The target is a rhodanese domain-containing protein from Dikarya.

Target sequence: MASEPPPQQPSEPPPWWAALPEPQSSSPHVEASQVLQLLQADESARRTQQFLLVDVRRTDWEGGTISTSLNLPAQSFYHTRPVLYRLAHQAGIKQIIFYCGSSNGRGPRCAGWMQDYLNEVGEKNITVLVLKGGIKGWQRTYGGKLMDNYDEKAWAEVSK

Starting binder sequence: QYFKITKAIYKFLEKGKAKELLHNPKLLRIFRELLKKVNEGEISIEEMKKIVDKEYEKVKKEQ

Predicted complex (target, then binder):
């Protein structure tokens, strides 16, 4: 059965993941500078892309996403795991890097679910990682560098 | 139980399109935006497939 959240006050709705299994795996973090290096190396070479960025934000990816990211909302990701695996395997992906706003909630949860799936199917050649700091950390460090649909106005509101 | 995003991605796994999809930023952007529209119910998976296939052929012609 799906894992349960901690007991909640009666007036609060359950978290969106309440009916889903609790992830059993945790995934290491990767620094934004390492992801930048991957993107720059891929851009300059004919070598096939061997990493896949997955932005699991739902409607809050306004302001843009890191270049080449696939946007798979966390709310439906648990059931998307098998098809993401097939996509990654078919494309020769060796690393799947998850992130959300800050990579403190949705990103690590989805990464854990993905790693659990990889363990379940016996996949040993794909590494699952979490982008430390998420998109907010990326924007703080690099601004709009290597982002798709970057909207400077959206970030001006966040920065004050 | 299948979500629309899962079904849409599955439709594009056939015949090795995943590699070309991931290596062409314009095609990937189109795919990403259409996935969002399918998930939100704005277009069907079949409508998405037709659009992506059309854009895929344009990209191949521009090489």
């Amino acid at each position: 059965m799906a894992s349960e959240p901690p007991p909640q006050q009666p007036s609060e709705p359950p978290p969106w993941w309440a009916a889903l299994p609790e992830p059993q795996s945790s995934s290491p973090h990767v620094e934004a500078s390492q992801v930048l290096q991957l993107l720059q190396a891929d851009e300059s070479a004919r070598r096939t892309q061997q990493f896949l960025l997955v932005d699991v934000r739902r409607t809050d990816w306004e302001g843009g996403t890191i270049s080449t990211s696939l946007n798979l909302p966390a709310q439906s990701f648990y059931h998307t795991r098998p098809v993401l695996y097939r996509l990654a395997h078919q494309a020769g992906i060796k690393q799947i890097i998850f992130y959300c706003g800050s990579s403190n909630g949705r990103g690590p949860r989805c990464a854990g679910w993905m790693q659990d799936y990889l363990n379940e199917v016996g996949e040993k050649n794909i590494t699952v990682l979490v982008l430390k700091g998420g998109i907010k950390g990326w924007q703080r460090t690099y601004g709009g560098k290597l982002m798709d649909n970057y909207d400077e106005k959206a970030w001006a509101e966040v920065s004050k | 139980q299948y979500f629309k995003i899962t079904k849409a991605i599955y439709k594009f796994l056939e015949k090795g399109k995943a590699k070309e999809l991931l290596h062409n930023p314009k095609l990937l952007r189109i795919f990403r935006e259409l996935l969002k529209k399918v998930n939100e119910g704005e277009i069907s998976i079949e409508e998405m497939k037709k659009i992506v296939d059309k854009e895929y052929e344009k990209v191949k012609k521009e090489q």

Nothing here was measured: every structure and effect described is a computational prediction.

The first variant, Tyr2Asp, alters a loop residue just ahead of the binder's first helix, where tyrosine makes no lasting contact with the target. The calculation strongly favors it, and it becomes the running best. Asp2 only grazes the target's Ser76, but binder Ile5 and Ile9 now reach target Leu72 and Leu87, respectively. Removing the ring may let the first helix settle more closely, since the aspartate's own contact explains little.

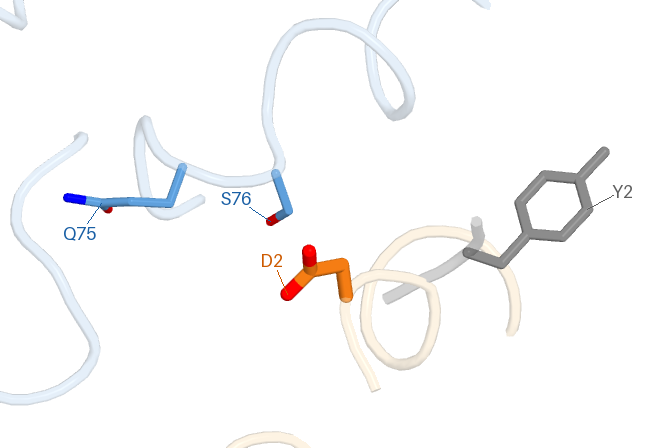
Tyr2Asp near target Gln75 and Ser76, with the old side chain in gray, the new one in orange and target residues in blue. Here and below, any dashes link polar atoms that lie close in one sampled model; the description keeps to bonds found in a majority of the models.

Glu14Asp/Lys36Glu changes a first-helix glutamate that brushes the target's Gln90 and a third-helix lysine that lies against its Trp61. The result is a large predicted loss. Both new residues keep those partners, although binder Ile5 leaves target Leu72. Charge reversal beside the tryptophan could be costly, as could aspartate's weaker preference for helices, but the two cannot be separated.

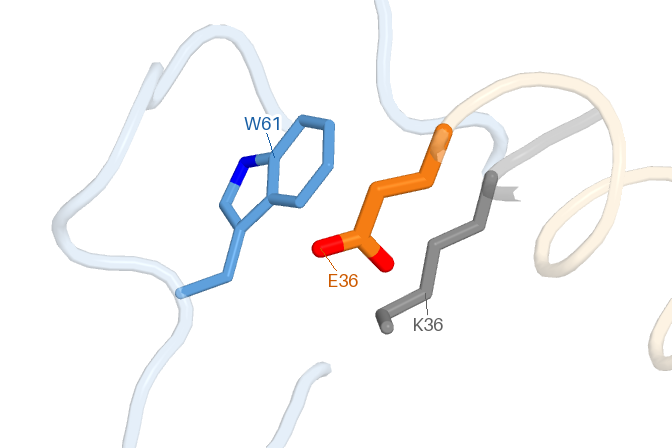
Lys36Glu beside target Trp61.

His23Asn falls in the binder's second helix, where histidine rests against target Arg47 and Ala91 and hydrogen-bonds to the Ala91 backbone. It is heavily disfavored. Asparagine instead meets target Thr48 and bonds to the backbone of Gln49, while the binder's first helix loses contacts with Leu72 and Val83. The small amide probably cannot fill the space that the ring spans.

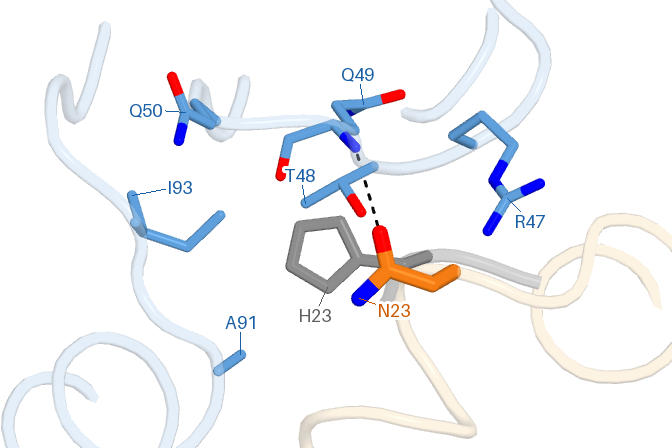
His23Asn among target Arg47, Thr48, Gln49, Ala91 and Ile93.

In Tyr10Leu, the residue replaced is a first-helix tyrosine lying on the target's Val83. The calculation returns a large loss. Leucine still touches Val83, but binder Leu13, one turn along, no longer does. This suggests that positions 10 and 13 have to fit the surface together.

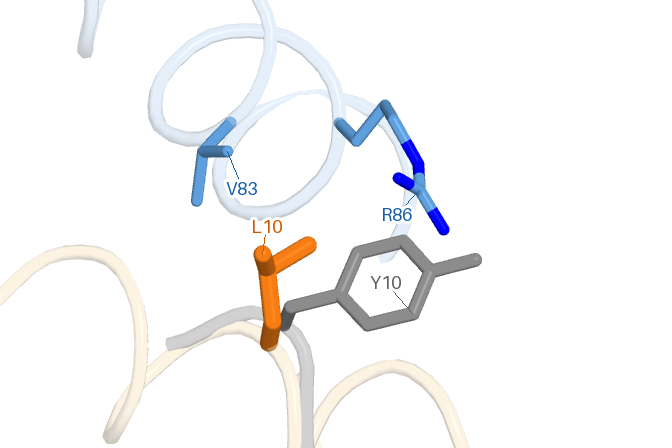
Tyr10Leu with target Val83 and Arg86.

Leu13Phe/Ala18Gly alters two binder residues that meet the target's helix. Leu13 contacts target Val83, Arg86 and Leu87 and makes a backbone hydrogen bond to Gln90; Ala18, in the second helix, sits against Leu87 and Gln90. The pair is strongly disfavored. Phe13 retains only Leu87 and the hydrogen bond, Gly18 offers just a backbone bond to Gln90, and binder Ile5 and Ile9 lose contacts. An oversized ring, a missing methyl group or both may spoil the fit.

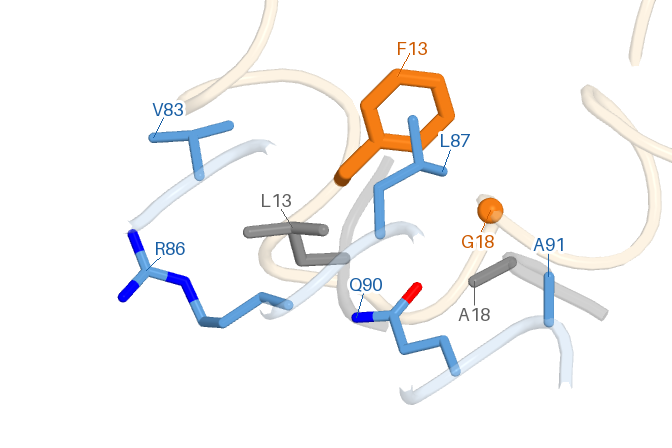
Leu13Phe/Ala18Gly with target Val83, Arg86, Leu87, Gln90 and Ala91.

Leu13Phe/Leu22Ala combines the same phenylalanine with a shortening of binder Leu22, which reaches from the second helix to target Leu87, Ala91 and Ile93. A large loss is predicted. The model finds no reliable placement for the binder, so new contacts cannot be read. Alanine would plausibly leave this nonpolar patch underfilled, though the phenylalanine may be as much to blame.

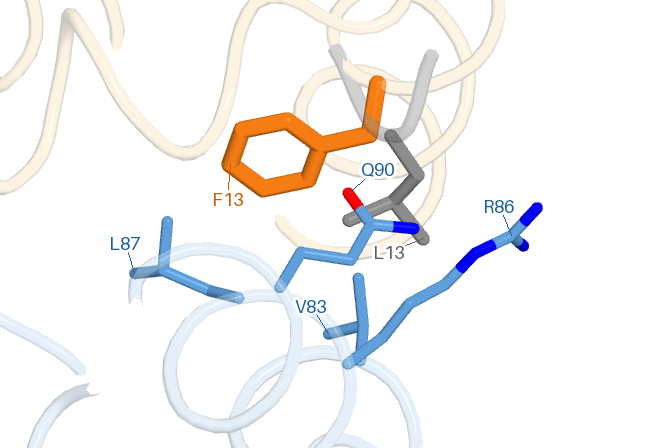
Leu13Phe with target Val83, Arg86, Leu87 and Gln90.

Lys36Met removes the charge from the binder lysine lying against target Trp61. The calculation disfavors it. Methionine keeps Trp61 and adds target Asn71 and Pro73, but binder Arg32 shifts from Thr68 and Ser69 toward Thr65, Asn71 and Asp148, and binder Ile5 loses Leu72. The rearrangement may cost more than the added contacts return.

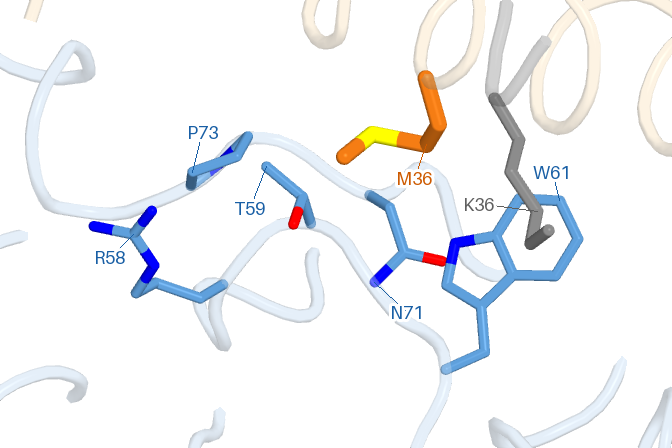
Lys36Met near target Trp61, Asn71 and Pro73.

Leu13Met puts an unbranched chain in place of the binder leucine that covers target Val83, Arg86 and Leu87. This brings a large predicted loss. Methionine touches Arg86, Leu87 and Gln90 but gives up Val83 and the backbone bond to Gln90, and binder Ile5, Ile9 and Arg32 each lose a partner. The site appears to suit a compact, branched side chain better than a long, flexible one.

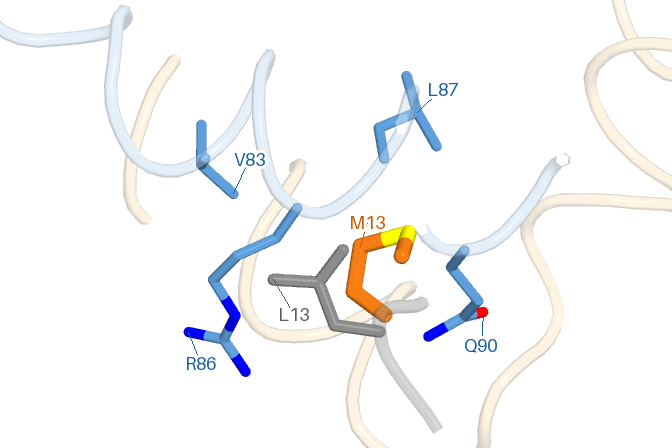
Leu13Met with target Val83, Arg86, Leu87 and Gln90.

Ile9His/Arg32Tyr acts on two helices of the binder. Ile9, in the first, contacts target Val83 and Leu87; Arg32, in the third, lies along target Thr68 and Ser69, bonds to the Ser69 backbone and forms a salt bridge with Asp148. The variant is sharply disfavored. No trustworthy complex emerges. Histidine brings polarity to a nonpolar surface and tyrosine cannot form the salt bridge, so either could be responsible.

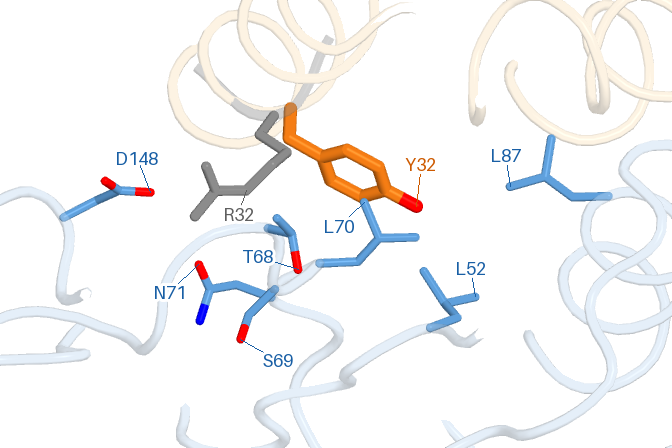
Arg32Tyr, overlaid on the earlier design's pose, near target Thr68, Ser69, Asn71 and Asp148.

Lys19Phe replaces a second-helix lysine that only skims the target's Gln90 and Ala91. It yields a predicted gain and joins Asp2 in the running best. The ring settles against target Arg47 and Ala91, and binder Glu14 gains a backbone bond to Gln90, although binder His23 loses its bond to Ala91. Phenylalanine probably covers this edge better, and it removes a positive charge near the arginine.

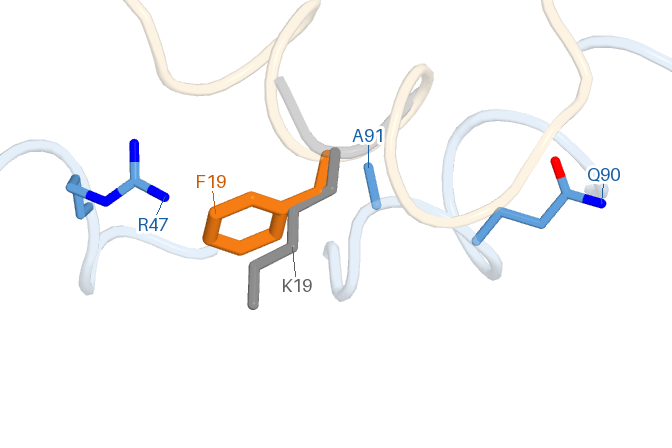
Lys19Phe with target Arg47, Gln90 and Ala91.

Leu28Gln/Glu40His concerns the binder's third helix, where Leu28 touches target Thr68 and Glu40 has no regular partner. The prediction is essentially unchanged, and neither replacement is kept. Gln28 preserves the Thr68 contact and His40 reaches target Trp61, while binder His23 loses a bond to the Gln49 backbone. Both sites may be tolerant, or small effects may cancel.

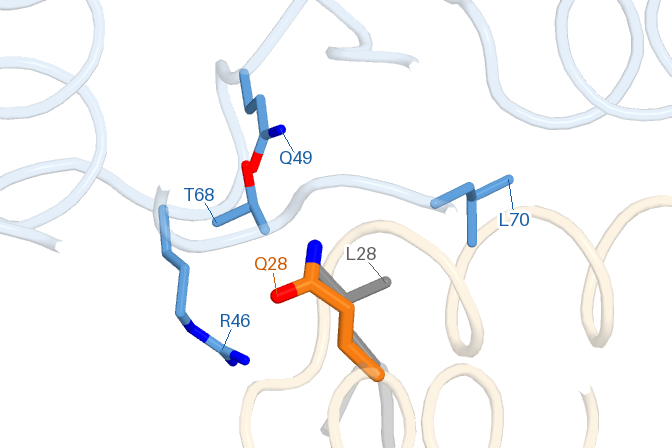
Leu28Gln near target Arg46, Gln49, Thr68 and Leu70.

Tyr10Leu/Leu13Val shrinks two neighbors on the binder's first helix: Tyr10, on target Val83, and Leu13, on Val83, Arg86 and Leu87. The calculation favors the pair, and both pass into the running best. Leu10 holds Val83, Val13 holds Arg86 and Leu87, and binder Val13, Lys17 and Ala18 gain backbone bonds to target Gln90 as Glu14 loses its own. Binder Ala18 also gains Leu87, while Phe19 leaves Arg47. Smaller side chains may let the binder draw closer to the target's helix. Tyr10Leu was disfavored alone, so its effect seems to depend on context, whether Val13 or the Phe19 acquired since.

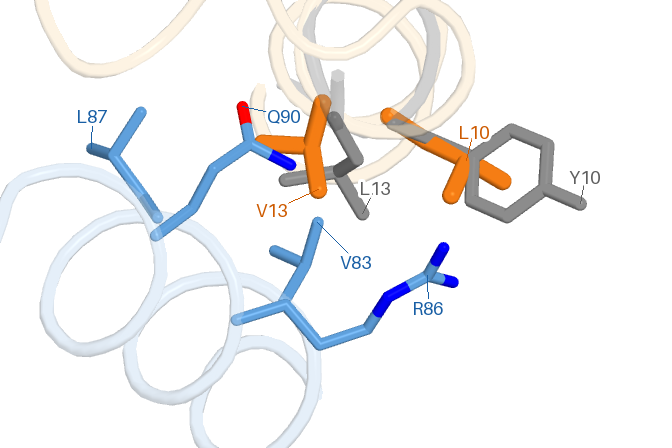
Tyr10Leu/Leu13Val with target Val83, Arg86, Leu87 and Gln90.

Ala18Asp introduces a charge where the binder's alanine nestles against target Leu87 and Gln90, its backbone bonded to the latter. The predicted loss is large. Aspartate keeps no stable contact, and binder Lys17 also loses its bond to Gln90. There is probably neither room nor a compensating partner for a carboxylate so close to the leucine.

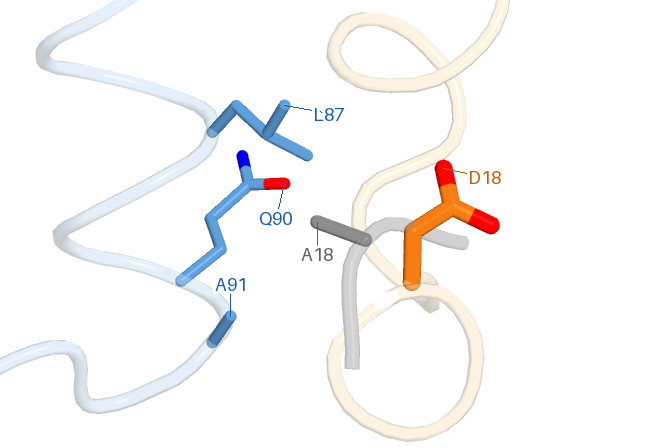
Ala18Asp with target Leu87, Gln90 and Ala91.

With Glu40Val, a third-helix glutamate that has no consistent target contact becomes nonpolar. The calculation is indifferent, so the glutamate stays. Valine just grazes target Trp61, and binder Lys36 picks up Asn71. Position 40 seems too peripheral to matter much.

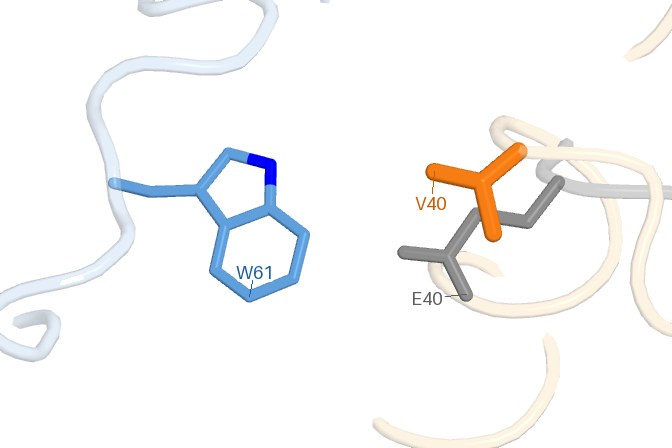
Glu40Val near target Trp61.

Thr6Tyr enlarges a first-helix residue that hydrogen-bonds to the target's Thr80 and touches its Val83. Neither gain nor loss is predicted, and threonine is retained. Tyrosine keeps the Val83 contact without the hydrogen bond, which suggests that the bond is dispensable or that the ring makes up for it.

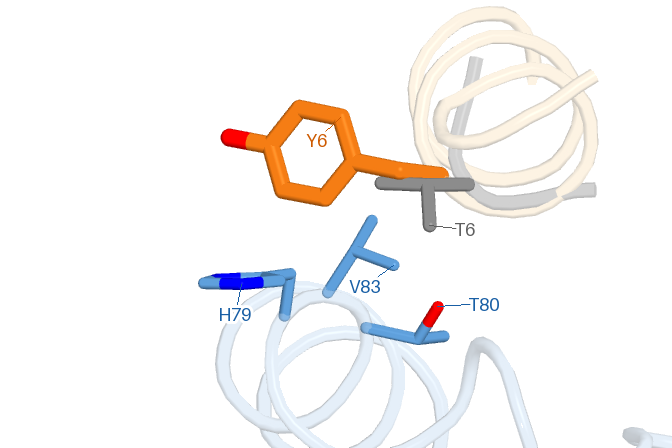
Thr6Tyr with target His79, Thr80 and Val83.

Ala18Ser/Arg32Asn changes the binder alanine against target Leu87 and Gln90, together with the arginine that engages target Thr68, Ser69 and Asp148. This variant is disfavored. Serine keeps both of the alanine's partners, while asparagine touches target Leu70 and Asn71 and bonds to the backbones of Ser69 and Asn71. The salt bridge disappears, as do the bonds from binder Lys17 to Gln90 and from binder His23 to Ala91. Losing the charge pair is a plausible cause, but a hydroxyl in the tight site at 18 may contribute.

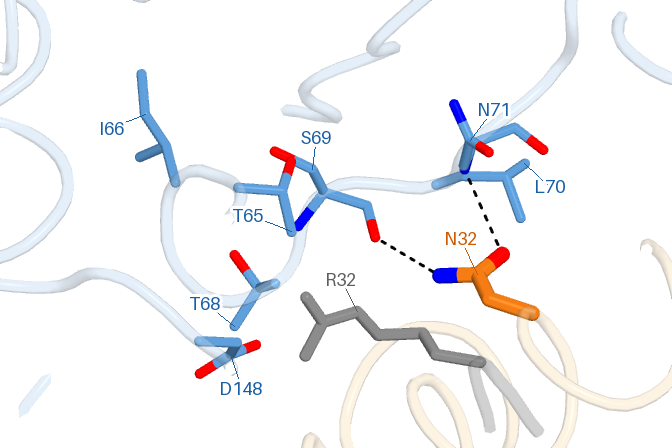
Arg32Asn near target Ser69, Leu70, Asn71 and Asp148.

Glu14Arg reverses the charge of a first-helix residue that now lightly touches the target's Arg86. The prediction hardly moves, and the replacement is not adopted. The new arginine lies near the like charge of Arg86, but two flexible side chains at the rim can probably avoid each other.

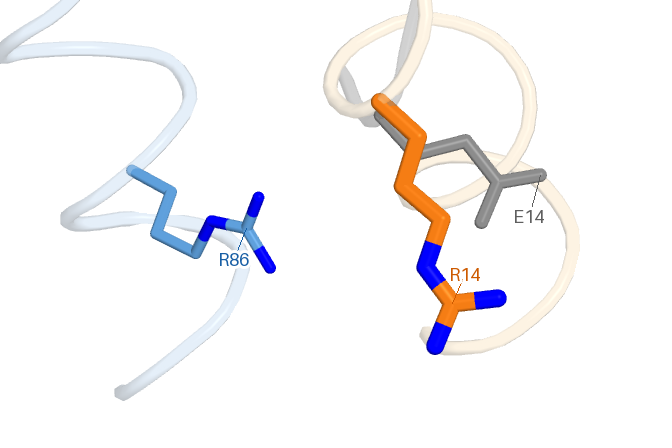
Glu14Arg beside target Arg86.

Asp2Gln/Lys36Leu removes two binder charges, one grazing target Ser76 and the other lying against target Trp61. It comes out level with the running best, which stands. Gln2 still brushes Ser76, and Leu36 touches both Trp61 and Asn71. Unless opposing effects cancel, neither charge is essential, and the earlier gain at position 2 may owe more to losing tyrosine than to acquiring aspartate.

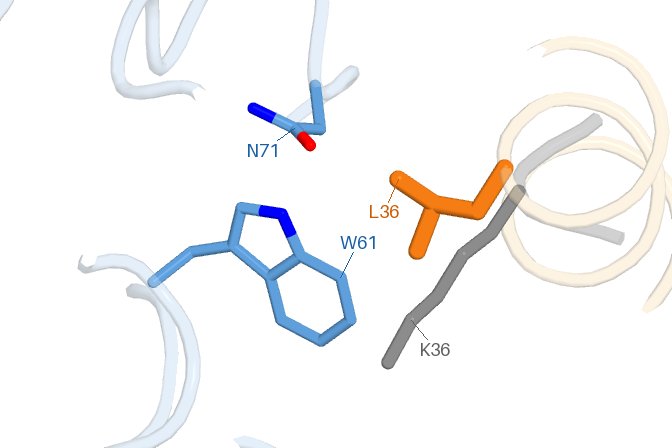
Lys36Leu with target Trp61 and Asn71.

The best design overall carries Tyr2Asp/Tyr10Leu/Leu13Val/Lys19Phe. The calculation favors it strongly over the start and models its interface with confidence.

Final binder sequence: QDFKITKAILKFVEKGKAFELLHNPKLLRIFRELLKKVNEGEISIEEMKKIVDKEYEKVKKEQ

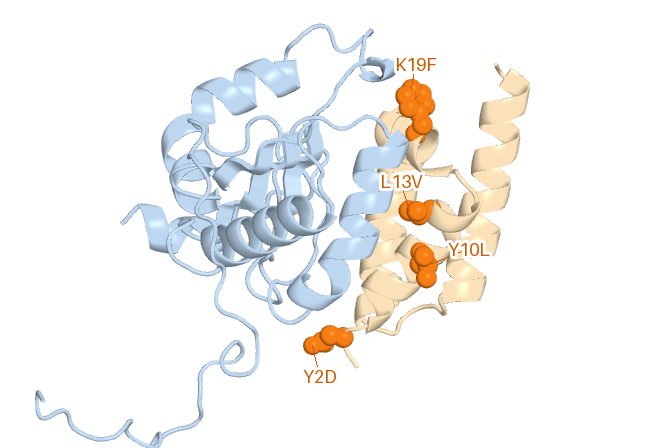
The final complex, with the target in pale blue, the binder in pale orange and side chains that differ from the start as orange spheres.

The predictions favor a binder that fits compact nonpolar side chains against the target helix bearing Val83, Arg86, Leu87, Gln90 and Ala91. Binder Ile9, Leu10, Val13 and Ala18 supply that fit, with Leu10 and Val13 favored as a pair, and the backbone at 13, 17 and 18 hydrogen-bonds to target Gln90. Binder Leu22 fills the patch formed by target Leu52, Leu87, Ala91 and Ile93. Rings suit the adjoining edge, with binder Phe19 on target Ala91 and binder His23 bonding to the target backbone around Arg47, Gln49 and Ala91. On the third helix, binder Arg32 pairs with target Asp148 and binder Lys36 rests on Trp61, although the evidence for Ile9, Leu22 and Arg32 comes only from double replacements.

The calculation argues against tyrosine at binder position 2, long or bulky side chains at 13, aspartate at 18, asparagine at 23 and methionine at 36. Positions 6, 14, 28 and 40 accept some changes with no predicted benefit. Added contacts alone are a poor guide on this target, where the predictions appear to reward a close fit that leaves the neighboring interactions largely in place.